# A nanobody against Ralstonia elongation factor Tu

The nanobody covers a surface of strands and loops on Ralstonia elongation factor Tu, where aromatic and aliphatic side chains lie among charged ones. All structures and effects described here are computed, and none rests on a binding measurement.

Target sequence, possibly a single domain: MKPDAIIKVRFFTTAEGGRNTAVEGQFYACPLFVEGEGQGFDCRLLLEGQRLELGSTYEVPVKFLYREPALSKLAVGKHVLLWEGRDVAKGQVIKIADEP

Starting nanobody: QVQLVESGGGLVQAGGSLRLSCAASGFTGKIYYMYWYRQAPGKEREWVAAIYVGDGSTRYADSVKGRFTISRDNAKNTVYLQMNSLKPEDTAVYYCNVLTYGGGGSSDFYWGQGTQVTVSA

Predicted starting complex, target first:
């Protein structure tokens, strides 16, 4: 699956109000919120079996349900939040793909 | 087969209310998120609201916050959108969507035909 962007992401620790378990598997799906935007963008982090420990920072490819609306609001350096009923991670866009 | 059936749309005057429903069936995996989207003429489809199935938490686009309420019926895989204080700019075809995990790891999103909401001045 070809990613739409790469983000530098840190899942909050449980003590910070994040998840109770690390993130792992083929993908992790959730709404993503871009700083300054009033809407969510449904996405998948493309993990390919990688385990993302809470509190650590990783560079992770992202695929959006609707690429064009999401990418119209992203730029390198933009901050994002991942939501799983509550904010569970913060991130920053480090790359945006030129083509789908 | 996976089916999403939206209903409850119609014509209403500004300031009025409508309640949309979406029945989801045919999924083999667990539903994690249920959503409402809308598409106005000449615009891209936009996210309106989400509900996280795990604990019922909700989140809304700023343009509808305070006026719209997403909710679900746990027993029926049905999601609702209560729309109050409607404005002409809410005129759109409204679509529901679900996100599932399991059942072969499908990542496909499913859309119904949508339900038209028209708000007259």
């Amino acid at each position: 699956m070809k990613p739409d962007a790469i983000i530098k992401v840190r899942f909050f620790t449980t003590a910070e109000g994040g998840r109770n378990t690390a993130v792992e598997g083929q993908f992790y799906a959730c709404p993503l919120f871009v700083e300054g935007e009033g809407q969510g963008f449904d996405c998948r982090l493309l993990l390919e079996g990688q385990r993302l420990e809470l509190g650590s920072t990783y560079e992770v490819p992202v695929k959006f349900l609707y690429r064009e609306p999401a990418l119209s609001k992203l730029a390198v350096g933009k901050h994002v939040l991942l939501w799983e009923g509550r904010d569970v991670a913060k991130g920053q866009v480090i790359k945006i793909a030129d083509e789908p | 087969q996976v089916q999403l059936v939206e209903s409850g749309g119609g014509l209403v005057q500004a300031g009025g209310s409508l309640r949309l429903s979406c029945a989801a069936s045919g999924f083999t995996g667990k539903i994690y998120y249920m959503y409402w989207y809308r598409q106005a003429p000449g615009k891209e489809r936009e996210w309106v609201a989400a509900i996280y199935v795990g604990d019922g938490s909700t989140r809304y686009a700023d343009s509808v916050k305070g006026r719209f309420t997403i909710s679900r019926d746990n027993a029926k895989n049905t999601v609702y959108l209560q729309m109050n204080s409607l404005k002409p700019e809410d005129t759109a075809v409204y679509y529901c969507n679900v996100l599932t995990y399991g059942g072969g790891g499908s990542s496909d999103f499913y859309w119904g035909q949508g339900t038209q909401v028209t708000v007259s001045a």

Numbering is sequential along each chain, without an antibody scheme. Mutations are always in the binder. Each candidate is built from and compared with the reference, the best design so far, initially the starting nanobody.

## 1. Tyr52 to Arg

Mutating Tyr52 to Arg in CDR2 has a strongly negative predicted effect. The tyrosine rests against target Trp83, Glu84 and Gly85 and hydrogen-bonds to Glu84, whereas the candidate cannot be placed reliably. Despite the nearby acid, this site may prefer nonpolar surface to charge.

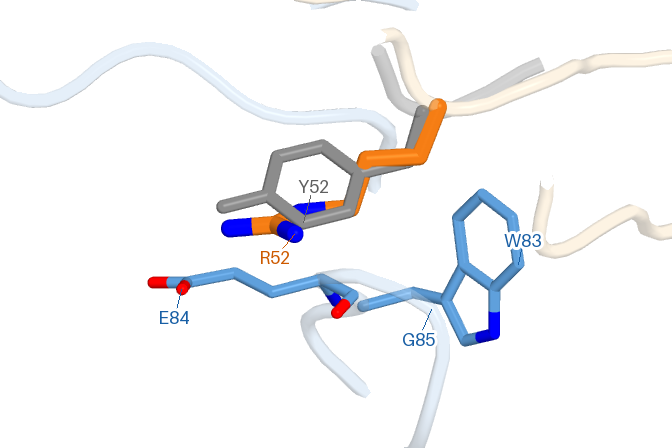
Tyr52 to Arg, with the old side chain gray, the new one orange, and target Trp83, Glu84 and Gly85 blue. Dashes in these pictures mark polar contacts in a single prediction; the text counts only contacts that most of the models share.

## 2. Tyr33 to Phe and Tyr52 to Glu

For Tyr33 to Phe in CDR1 with Tyr52 to Glu, the predicted effect is strongly negative. Tyr33 normally lies against target Cys30, Pro31 and Trp83, but no dependable complex emerges here. Repulsion between Glu52 and target Glu84 is plausible, although neither mutation is isolated.

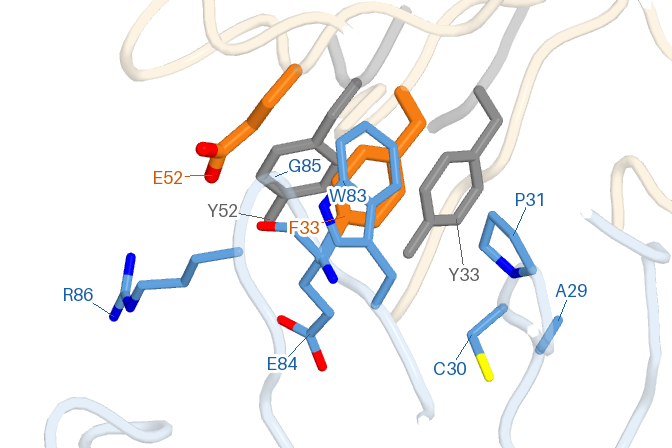
Tyr33 to Phe and Tyr52 to Glu, with target Cys30, Pro31, Trp83 and Glu84.

## 3. Ser57 to Arg and Ser107 to Ala

Ser57 to Arg in CDR2 and Ser107 to Ala in CDR3 are together about neutral and are not retained. Arg57 still touches target Gly85 but loses serine's hydrogen bond to that backbone and its contact with target Trp83. Binder Tyr52 also stops bonding to target Glu84. Ala107 keeps the bond to target Arg44, which uses the binder's backbone.

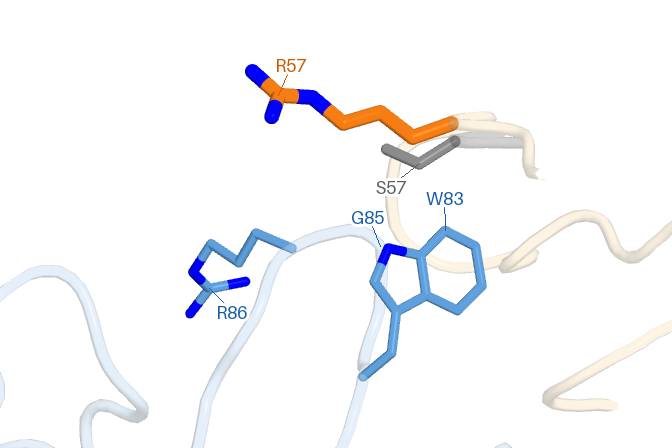
Ser57 to Arg, with target Trp83, Gly85 and Arg86.

## 4. Tyr35 to Arg

The predicted effect of Tyr35 to Arg in CDR1 is strongly negative. Tyr35 touches and hydrogen-bonds to target Asp42. Arginine could in principle pair with that acid, yet the candidate's placement is uncertain, suggesting that a long, charged side chain fits poorly here.

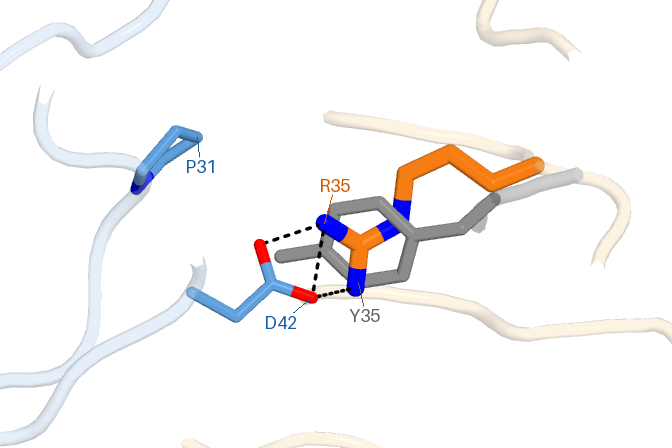
Tyr35 to Arg, with target Pro31 and Asp42.

## 5. Gly103 to Glu and Phe109 to Tyr

Gly103 to Glu and Phe109 to Tyr, both in CDR3, have a positive predicted effect, and this candidate becomes the reference. Phe109 touches only target Leu65. Tyr109 also reaches target Asp42 and Arg44 and hydrogen-bonds to the Cys43 backbone, presumably through its added hydroxyl. Position 103 has no lasting contact before or after, so the tyrosine is the likelier contributor, though it is not tested alone.

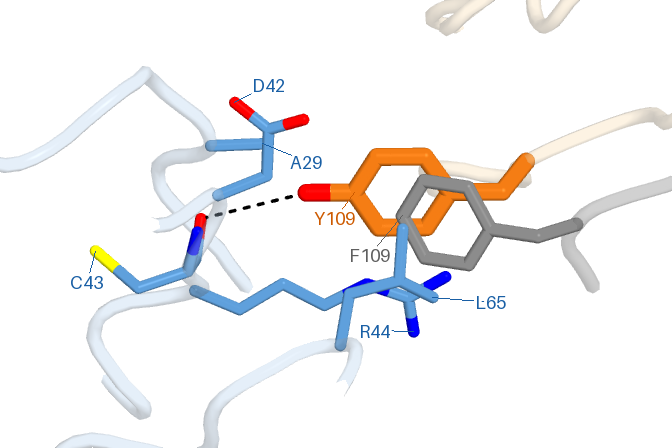
Phe109 to Tyr, with target Asp42, Cys43, Arg44 and Leu65.

## 6. Tyr33 to Arg and Arg59 to Tyr

Combining Tyr33 to Arg with Arg59 to Tyr in CDR2 gives a strongly negative prediction, with no trustworthy complex. In the reference, Tyr33 contacts target Cys30, Pro31, Trp83 and Glu84 and bonds to the Trp83 backbone. Arg59 lies against target Phe33 and Trp83 and forms a salt bridge with Asp87. Losing the ring, the charge pair or both could be responsible.

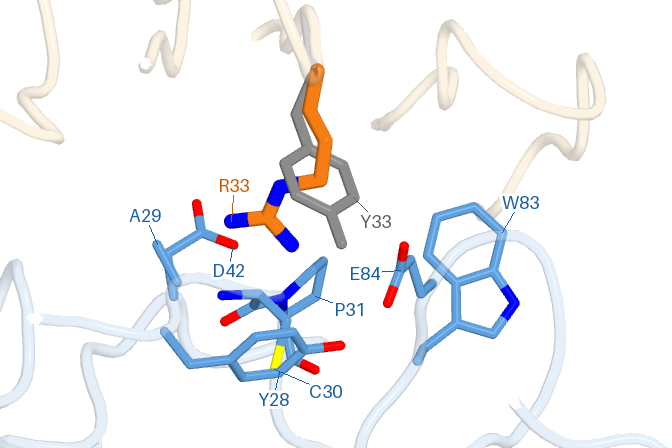
Tyr33 to Arg, overlaid on the reference pose, with target Cys30, Pro31, Trp83 and Glu84.

## 7. Gly102 to Arg

With Gly102 to Arg in CDR3, the predicted effect is negative. Neither residue steadily touches the target, but binder Tyr109 loses its bond to the target Cys43 backbone. Glycine may permit a loop shape that supports this bond.

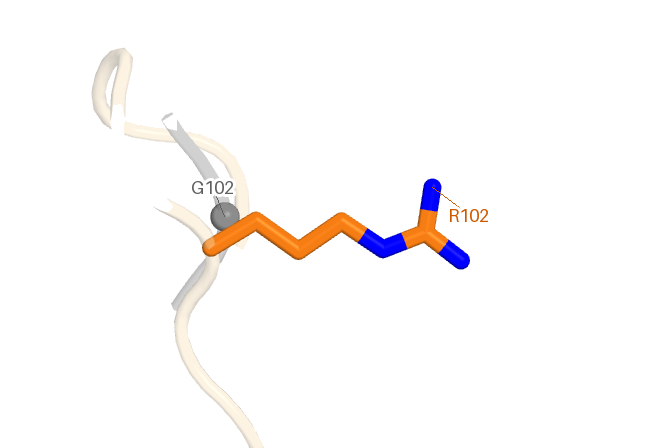
Gly102 to Arg, with no target residue near enough to draw.

## 8. Tyr101 to Asn

Tyr101 to Asn in CDR3 has a negative predicted effect. The tyrosine touches target Ala29 and bonds to its backbone, while asparagine makes no persistent contact. The bond from binder Tyr109 to target Cys43 again disappears, so a small polar residue may support the loop less well.

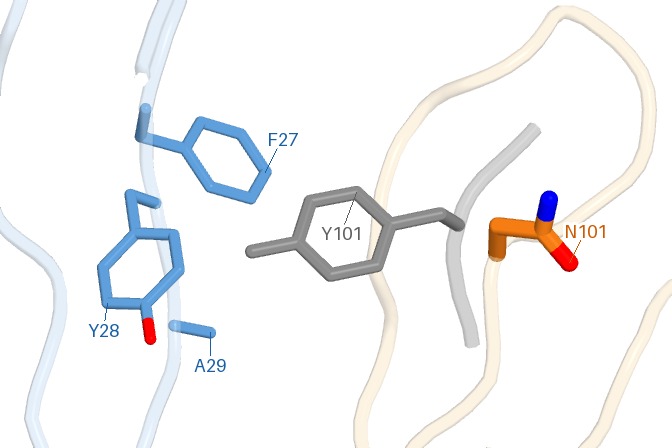
Tyr101 to Asn, with target Phe27, Tyr28 and Ala29.

## 9. Tyr35 to Phe

For Tyr35 to Phe, the predicted effect is positive, and the mutation joins the reference. The ring stays against target Pro31 and Asp42. Its hydrogen bond to Asp42 goes with the hydroxyl, and binder framework Trp47 now bonds to that acid. The ring appears to be the useful part, and removing the hydroxyl may give Trp47 access.

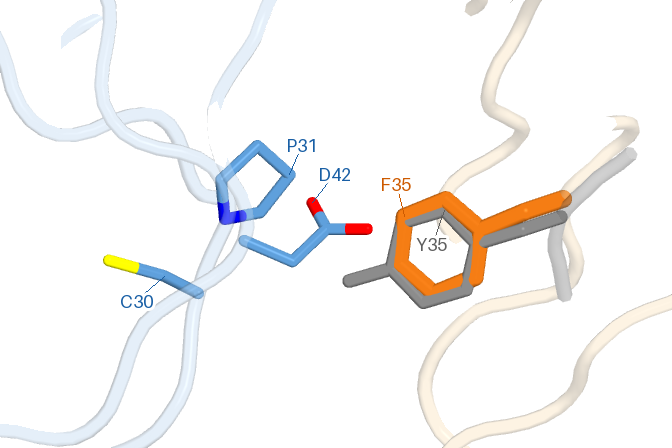
Tyr35 to Phe, with target Cys30, Pro31 and Asp42.

## 10. Tyr52 to Leu

Tyr52 to Leu has a positive predicted effect and is carried forward. Leucine touches only target Glu84, without a hydrogen bond, and binder Ser57 loses its bond to target Gly85. Elsewhere, binder Tyr37 gains contact with target Leu65, while binder Ser107 meets target Phe27 and adds a bond to Arg44. A smaller nonpolar residue may let the whole nanobody settle more favorably.

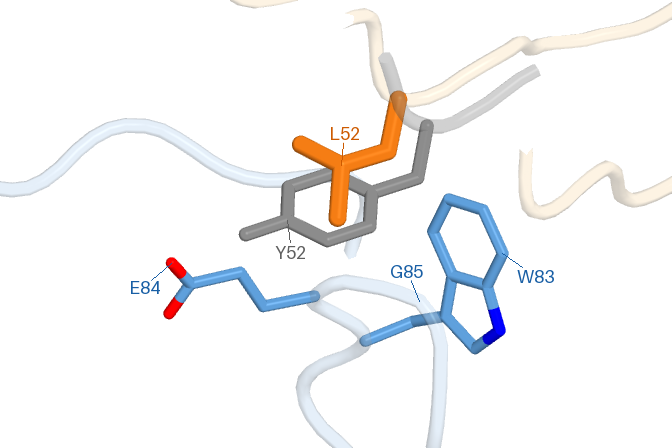
Tyr52 to Leu, with target Trp83, Glu84 and Gly85.

## 11. Ser57 to Asp and Arg59 to Leu

Together, Ser57 to Asp and Arg59 to Leu have a strongly negative predicted effect, leaving the binding geometry unresolved. Ser57 sits against target Trp83 and Gly85, and Arg59 pairs with target Asp87. Adding an acid while removing a base probably suits this acidic loop poorly, though the contributions cannot be separated.

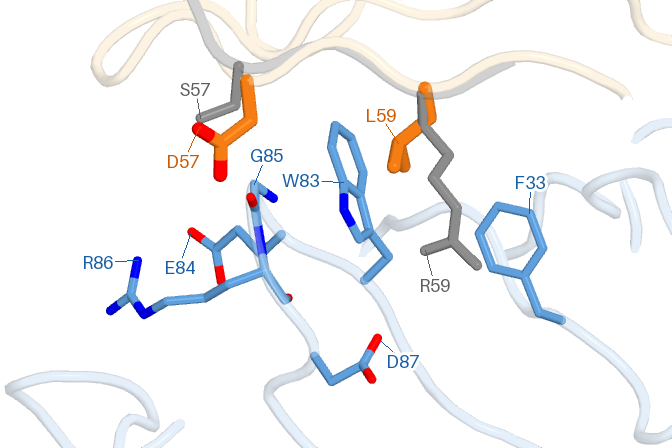
Ser57 to Asp and Arg59 to Leu, overlaid on the reference pose, with target Phe33, Trp83, Gly85 and Asp87.

## 12. Leu99 to Trp

The prediction for Leu99 to Trp in CDR3 is strongly negative. Leucine rests on target Ala29, and with tryptophan no reliable arrangement is found. The much larger side chain probably lacks room against this strand.

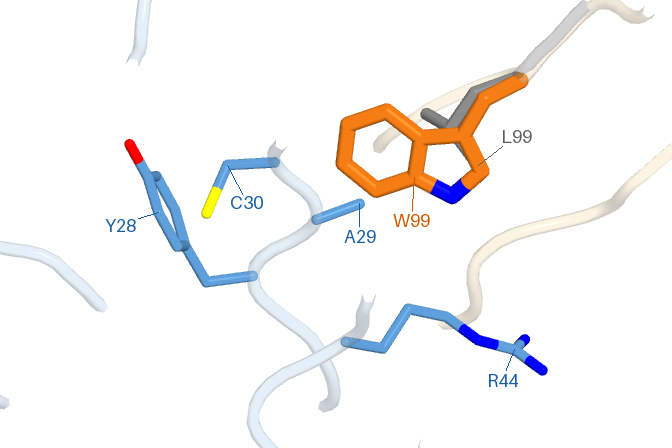
Leu99 to Trp, overlaid on the reference pose, with target Tyr28, Ala29, Cys30 and Arg44.

## 13. Tyr101 to Leu

Tyr101 to Leu has an essentially neutral predicted effect, so the reference stands. Leucine makes no steady contact, but binder Tyr33 takes up a bond to the target Ala29 backbone in place of Tyr101. Binder Ser107 loses contact with target Phe27. Set beside asparagine in the earlier reference, this suggests that hydrophobic bulk matters more here than tyrosine's hydrogen bond.

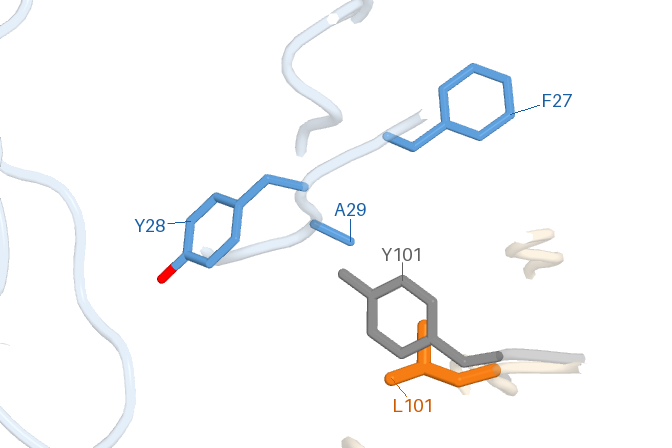
Tyr101 to Leu, with target Phe27, Tyr28 and Ala29.

## 14. Ser57 to Thr and Tyr109 to Lys

When Ser57 to Thr accompanies Tyr109 to Lys, the predicted effect is strongly negative and the complex is poorly defined. Lysine removes the ring that spans target Asp42, Arg44 and Leu65 and may be repelled by Arg44. Threonine's extra methyl near target Trp83 could also contribute.

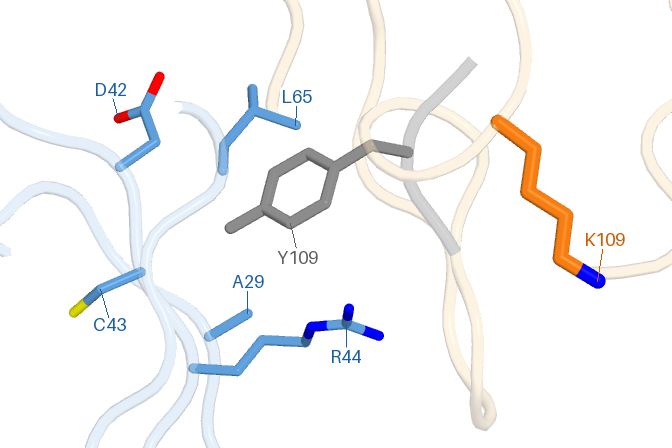
Tyr109 to Lys, overlaid on the reference pose, with target Asp42, Cys43, Arg44 and Leu65.

## 15. Ser57 to Pro and Thr58 to Arg

Ser57 to Pro with Thr58 to Arg in CDR2 yields a strongly negative prediction and no credible placement. In the reference, Ser57 contacts target Trp83 and Gly85, while Thr58 only grazes Trp83. Proline may distort the loop, or arginine may be hard to accommodate.

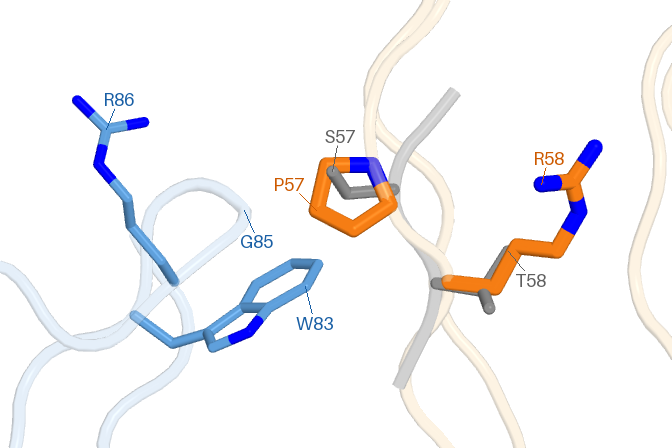
Ser57 to Pro and Thr58 to Arg, overlaid on the reference pose, with target Trp83, Gly85 and Arg86.

## 16. Gly29 to Ser and Tyr32 to Ser

The predicted effect of Gly29 to Ser with Tyr32 to Ser, both in CDR1, is negative. Position 29 has no stable contact either way, and Ser32 loses tyrosine's hydrogen bond to target Glu84, probably for lack of reach. Binder Ser107 also loses contact with target Phe27 and its side-chain bond to Arg44, although binder Tyr101 gains packing against target Ala29. Neither mutation can be blamed alone.

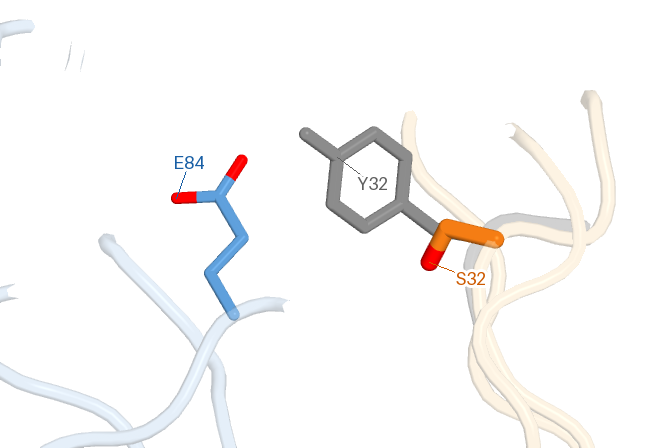
Tyr32 to Ser, with target Glu84.

## The best design and what the target favors

Candidate 10 is the best design, with a strongly positive predicted effect relative to the start. It carries Tyr35 to Phe, Tyr52 to Leu, Gly103 to Glu and Phe109 to Tyr.

Final sequence: QVQLVESGGGLVQAGGSLRLSCAASGFTGKIYYMFWYRQAPGKEREWVAAILVGDGSTRYADSVKGRFTISRDNAKNTVYLQMNSLKPEDTAVYYCNVLTYGEGGSSDYYWGQGTQVTVSA

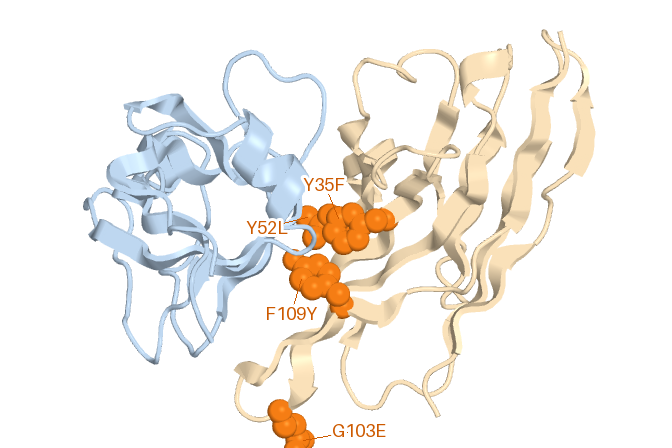
The final complex, with the target pale blue, the binder pale orange and the side chains that differ from the start as orange spheres.

The predictions favor aromatic residues over the target's strands: binder Tyr33 against target Cys30, Pro31 and Trp83, binder Phe35 against target Asp42, and binder Tyr109 bonding to the target Cys43 backbone. The framework, left unmutated, shares the modelled interface. Its Tyr37 and Trp47 bond to target Asp42, and its Arg45 and Trp111 meet target Tyr66.

Along the target's acidic loop, the predictions favor a moderately sized nonpolar residue at binder position 52. Paired mutations suggest, less firmly, keeping binder Arg59 for target Asp87, binder Tyr32 for target Glu84, and serine at 57. In CDR3, the preferences are leucine at 99, tyrosine or leucine at 101, and glycine at 102.

The predictions disfavor tryptophan at 99, asparagine at 101, and arginine at 35, 52 or 102. Even beside target Asp42 and Glu84, binder positions 35 and 52 fare best with a nonpolar side chain that fits, rather than an opposite charge.